The surface covered by the binder comprised a helix bearing acidic, polar and basic side chains, together with a largely hydrophobic patch of strands and loops. It belonged to a type II toxin-antitoxin system RelE/ParE family toxin from the Parcubacteria group, and the binder was an antibody Fv. All structures and effects on binding described here came from computational prediction, and none was measured.

Target sequence, possibly one domain of the protein: MNIIRTDDFESSFLKLPLEIQRLYSTQAKRFRENWRDPRLHIKKVRGLAHVFSFRITRRYRVLFYFQNAETAIFFDVDHRKDVYE

Starting Fv: VH: EVQLQESGPSLVKPSQTLSLTCSVTGDSISSGLWSWIRKFPGNKLEYMGYINDAGSTYYHPSLKSRISITRDTSKNQYYLQLNSVTTEDTATYYCARAILRYWGQGTSVTVSS VL: DIVLTQSPATLSVTPGDSVSLSCRASQSVIVLLHWYQQKSHESPRLLIKYAAIRLSGIPSRFSGSGSGTDFTLSINSVETEDFGMYFCQQTVSTLKTFGGGTKLEIK

Numbering was sequential along each chain; binder residues are marked heavy or light, and all others belong to the target. At the start, the heavy chain lay along the helix from D7 to K15, while the light chain covered L48, Y65, F75 and D76.

The candidate light Y50I/L55R was predicted to bind far worse than the starting design and yielded no reliable bound structure. In CDR-L2, light Y50 had rested against L48, F75 and D76 and hydrogen-bonded to D76, whereas light L55 had made no persistent contact. Isoleucine lacks both ring and hydroxyl, so loss of the tyrosine was the likelier cause, although it was not tested alone.

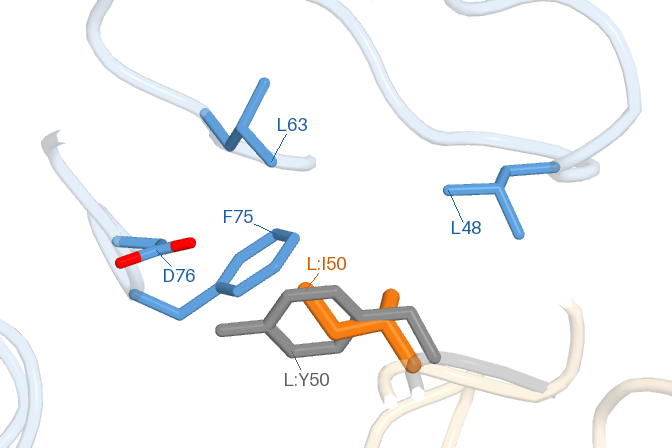
Light Y50I near target L48, L63, F75 and D76, with the old side chain gray, the new one orange and target residues blue. Throughout, dashed lines are the polar contacts of just the one model drawn; the discussion ignores those that don't recur across predictions.

Heavy R97K with light T94R ranked about level with the starting design, which was retained. Lysine at heavy 97 in CDR-H3 still placed a positive charge near K15, and light 94 in CDR-L3 only grazed D7 with either side chain. Heavy S31 lost its hydrogen bonds to K15 without an evident net cost.

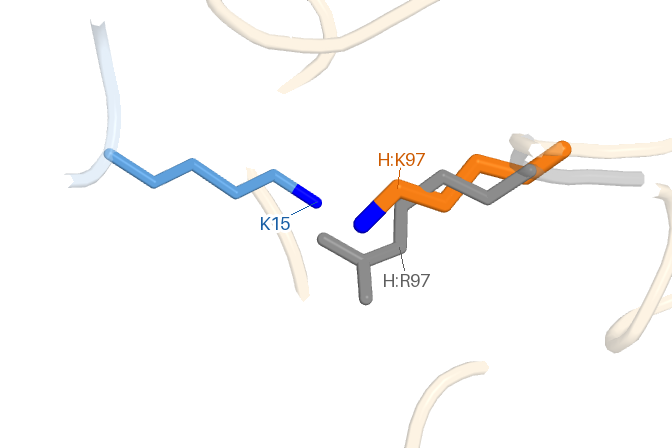
Heavy R97K beside target K15.

Heavy L33Y/D53N outperformed the starting design in silico and became the running best. Tyrosine at heavy 33 in CDR-H1 kept the leucine's contacts with D7 and S11, including a backbone hydrogen bond to S11, and extended to E10. Heavy 53 in CDR-H2 lay against L14 before and after. Heavy S31 traded one hydrogen bond to K15 for another to the L14 backbone and settled against K15, while the heavy Y50 hydrogen bond to D7 and the light V31 contact with L48 disappeared. Wider coverage of the helix or removal of a charge beside hydrophobic L14 could each have helped.

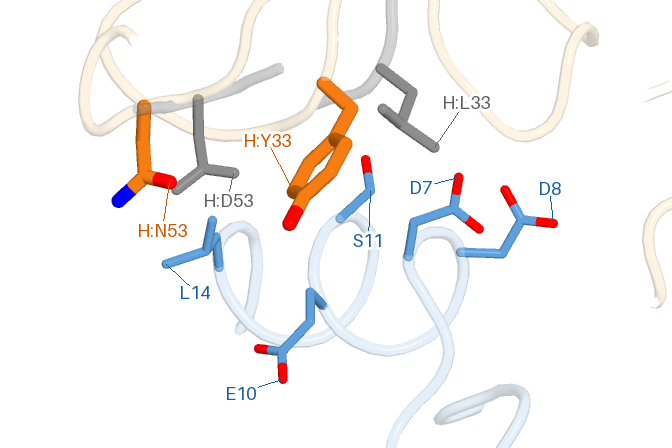
Heavy L33Y/D53N with target D7, D8, E10, S11 and L14.

With light L32Y/Y50I, computed binding fell far below that of the running best, and the complex could not be modelled with confidence. Light L32 in CDR-L1 had touched Y65 and F75, adjoining the surface under light Y50. This second failure involving light Y50I suggested a need for that tyrosine, though added bulk at light 32 may have contributed.

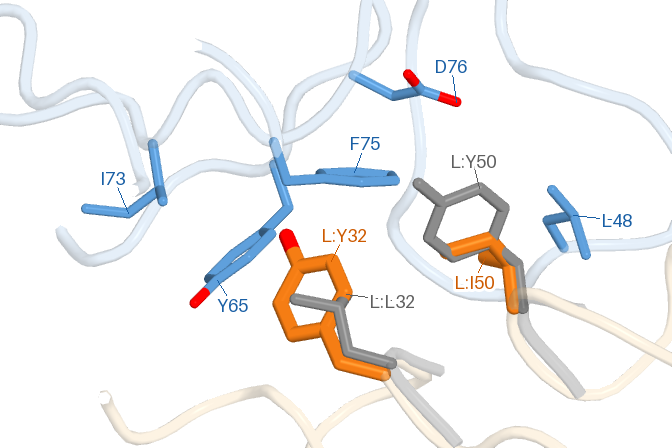
Light L32Y/Y50I, overlaid on the earlier design's pose, with target L48, Y65, I73, F75 and D76.

Heavy Y50W was superior by the score and was carried forward. In the running best, this CDR-H2 tyrosine had leaned on D7 without hydrogen-bonding to it. Tryptophan kept the contact and added a hydrogen bond, presumably because its indole NH was better placed to reach the aspartate.

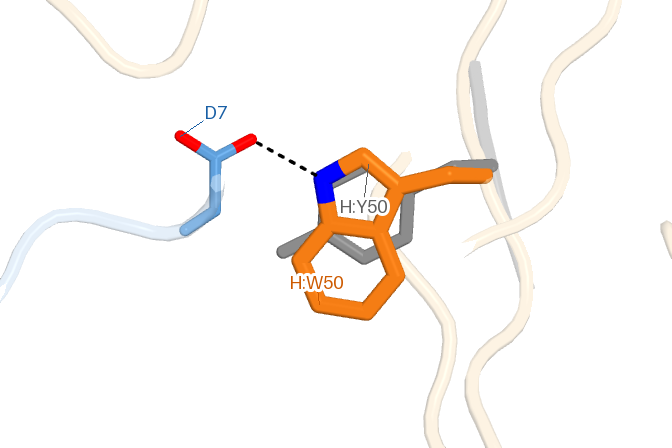
Heavy Y50W next to target D7.

Light L55I/S56T left computed binding essentially unchanged and was not kept. In CDR-L2, light L55 had brushed Y84 and E85, and light S56 had lain against Y84 with a hydrogen bond between their backbones. Neither replacement held a lasting contact, implying that the target's C-terminal end contributed little.

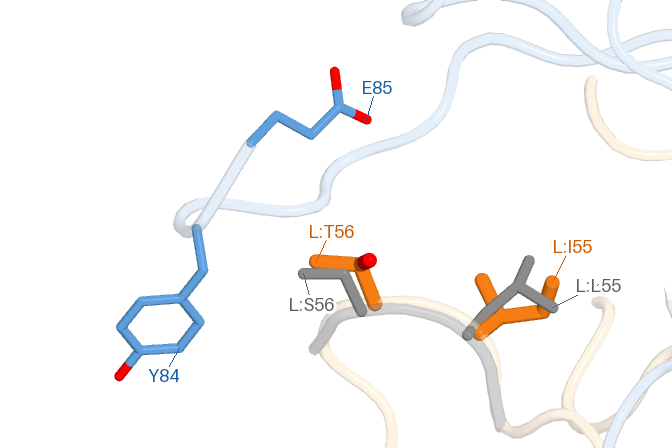
Light L55I/S56T near target Y84 and E85.

Heavy S31Y with light T91D ranked far worse than the running best. In CDR-H1, heavy S31 had hydrogen-bonded to both L14 and K15 and nestled against K15, but tyrosine merely touched L14. Heavy S28 also lost its backbone hydrogen bond to K15, and heavy Y33 lost its hold on S11. In CDR-L3, light T91 had skimmed D8, whereas aspartate made no stable contact. Either crowding by the ring or repulsion between the two aspartates could have been responsible.

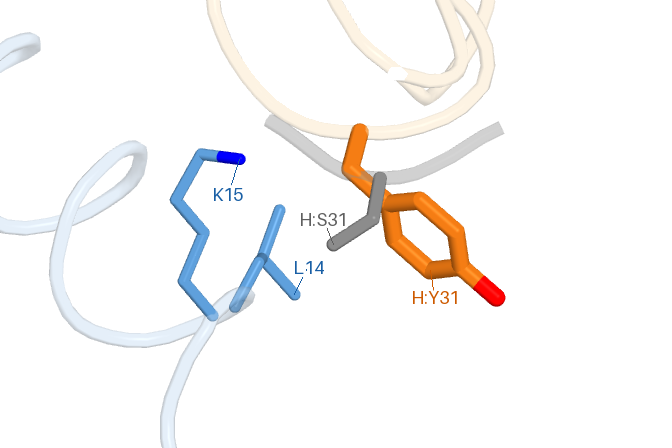
Heavy S31Y with target L14 and K15.

Heavy S31G with light I30F underperformed the running best in silico. Glycine kept the backbone hydrogen bond to K15 but lost the serine's packing there and its hydrogen bond to L14. In CDR-L1, light I30 had touched H50 and Y65, while phenylalanine reached only Y65. Nearby contacts shifted too, with a new light T91 hydrogen bond to D8 and loss of the one from heavy W50 to D7. The result was consistent with a role for the serine hydroxyl, but the two mutations were not separated.

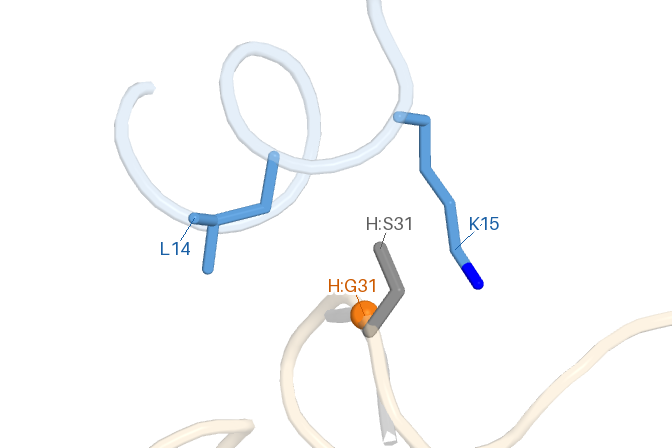
Heavy S31G with target L14 and K15.

Heavy A98L/I99P was predicted to bind better and replaced the running best. In CDR-H3, heavy A98 had scarcely reached D8 and S11, whereas leucine packed against D7 and formed a backbone hydrogen bond to S11. Proline preserved the isoleucine's contact with D8, although the salt bridge from light K96 to D8 was lost. The leucine may have filled space beside the helix and the proline may have stiffened the loop, but neither could be credited alone.

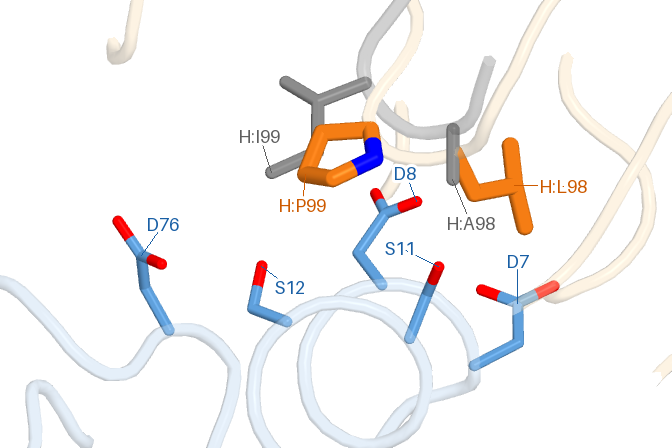
Heavy A98L/I99P with target D7, D8, S11, S12 and D76.

Light T91S/T94S was about equal by the score, so the running best stood. Light 91 remained at the fringe of D8, while light 94 went from glancing contact with D7 to a hydrogen bond, and light K96 regained its salt bridge to D8. These polar additions brought no net benefit, perhaps because water already satisfied the acidic groups.

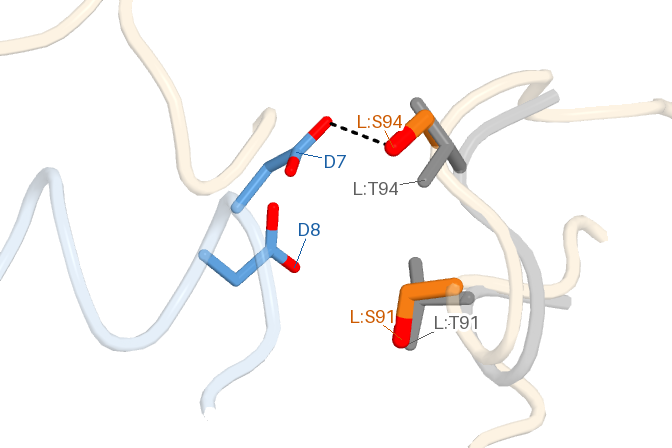
Light T91S/T94S near target D7 and D8.

Computed binding dropped steeply for heavy L98F with light L32M. Phenylalanine kept the leucine's contacts with D7 and S11 and added D8, but heavy W50 lost D7 altogether and heavy Y33 lost its backbone hydrogen bond to S11. Methionine at light 32 retained F75 but gave up Y65. New contacts from light V31 to V51 and light T91 to D8 did not compensate. The larger ring may have displaced its neighbours, with reduced coverage of the hydrophobic patch possibly adding to the loss.

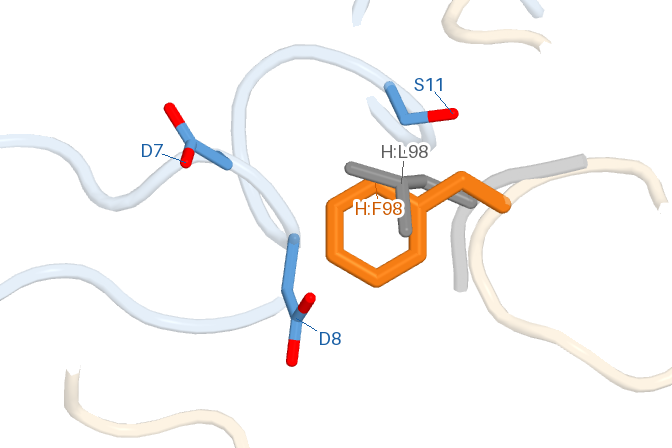
Heavy L98F with target D7, D8 and S11.

Heavy Y33Q was far inferior to the running best by the score. The tyrosine had by then spanned D7, E10, S11 and L14. Glutamine touched only D7 and S11, hydrogen-bonding to the S11 backbone, and the links from heavy S28 to K15 and from heavy L98 to D7 were lost, along with the heavy W50 hydrogen bond. Since both leucine and glutamine had covered less of the helix, the broad ring probably mattered here and may also have supported adjacent residues.

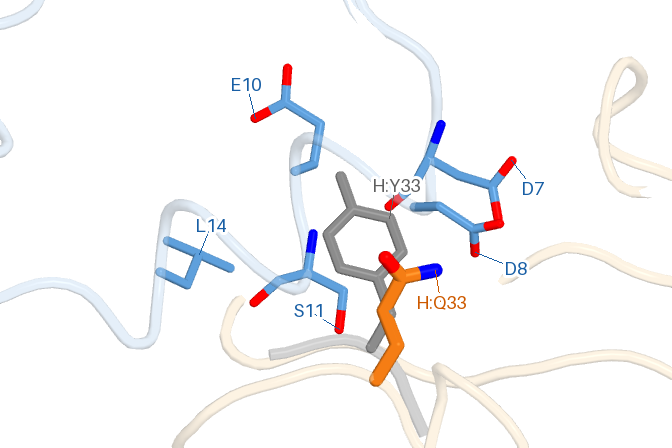
Heavy Y33Q with target D7, D8, E10, S11 and L14.

Light L32F ranked worse and was set aside. Phenylalanine met Y65 and F75 just as leucine had, so the direct contacts did not explain the decline. Loss of packing between light V31 and A49, and between heavy S31 and K15, suggested that the extra bulk shifted the Fv. This agreed with the poor showing of the candidates carrying tyrosine or methionine here.

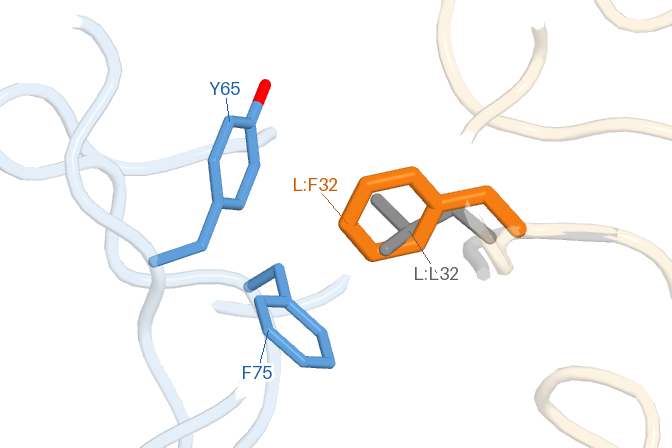
Light L32F beside target Y65 and F75.

Heavy G32E/L98F was predicted to bind worse than the running best. In CDR-H1, heavy G32 had only brushed S11, L14 and K15, whereas glutamate packed against K15 and formed a salt bridge with it. However, the heavy D27 salt bridge and heavy S28 hydrogen bond to K15 disappeared, as did the heavy S31 hydrogen bond to L14. Phenylalanine at heavy 98 touched D7, D8 and S11 but lacked the leucine's backbone hydrogen bond. The glutamate appeared to replace existing partners of K15, though the phenylalanine could also have caused the decline.

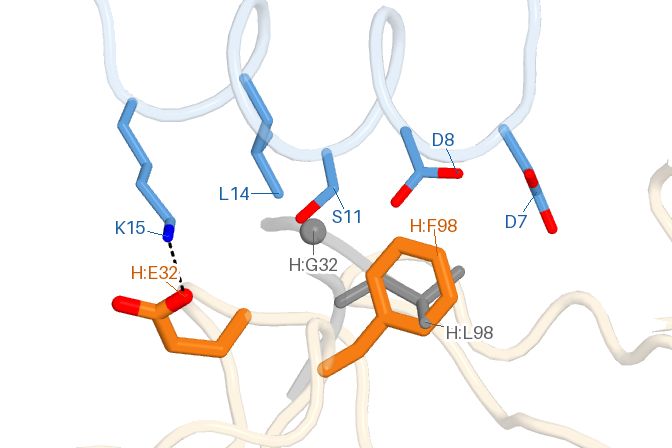
Heavy G32E/L98F with target D7, D8, S11, L14 and K15.

Light V92G/T94K performed comparably to the running best in silico and was not adopted. In CDR-L3, glycine gave up the valine's marginal contact with Y65. Lysine at light 94 packed against D7 and formed a salt bridge, while light K96 switched its own from D7 to D8. As with arginine and serine at light 94, no net gain emerged.

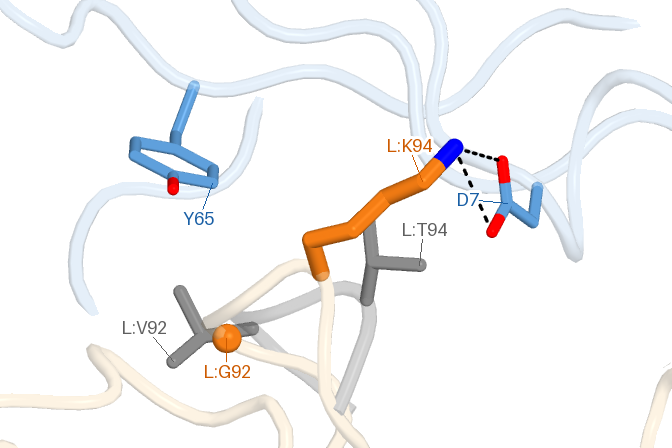
Light V92G/T94K near target D7 and Y65.

The best design overall carried heavy L33Y/Y50W/D53N/A98L/I99P and the original light chain. It ranked far better than the starting design, and its interface was predicted with confidence.

Final Fv: VH: EVQLQESGPSLVKPSQTLSLTCSVTGDSISSGYWSWIRKFPGNKLEYMGWINNAGSTYYHPSLKSRISITRDTSKNQYYLQLNSVTTEDTATYYCARLPLRYWGQGTSVTVSS VL: DIVLTQSPATLSVTPGDSVSLSCRASQSVIVLLHWYQQKSHESPRLLIKYAAIRLSGIPSRFSGSGSGTDFTLSINSVETEDFGMYFCQQTVSTLKTFGGGTKLEIK

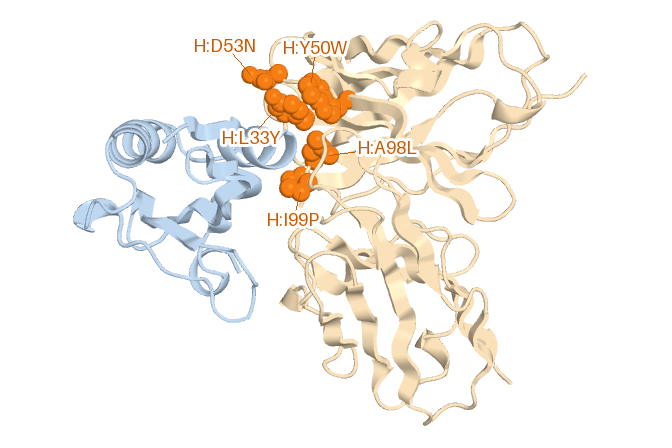
The whole final complex, with the target pale blue, the binder pale orange and side chains differing from the start shown as orange spheres.

Overall, the predictions favored broad, closely fitted coverage of the target helix: tyrosine at heavy 33 across D7, E10, S11 and L14, and tryptophan at heavy 50 to pack against and hydrogen-bond to D7. Leucine and proline at heavy 98 and 99 were favored as a pair beside D7, D8 and S11. At L14 and K15, the preferred design kept a small hydroxyl-bearing residue at heavy 31, glycine at heavy 32 and a salt bridge from heavy D27. On the hydrophobic patch, the predictions favored leucine at light 32 against Y65 and F75, and tyrosine at light 50 to cover L48 and F75 while hydrogen-bonding to D76. They argued against glutamine at heavy 33 and phenylalanine at light 32 and, less directly because other mutations were present, against isoleucine at light 50, aromatic rings at heavy 31 or 98, and acidic residues at heavy 32 or light 91. Extra polar contacts from CDR-L3 to D7 and D8 offered no predicted advantage.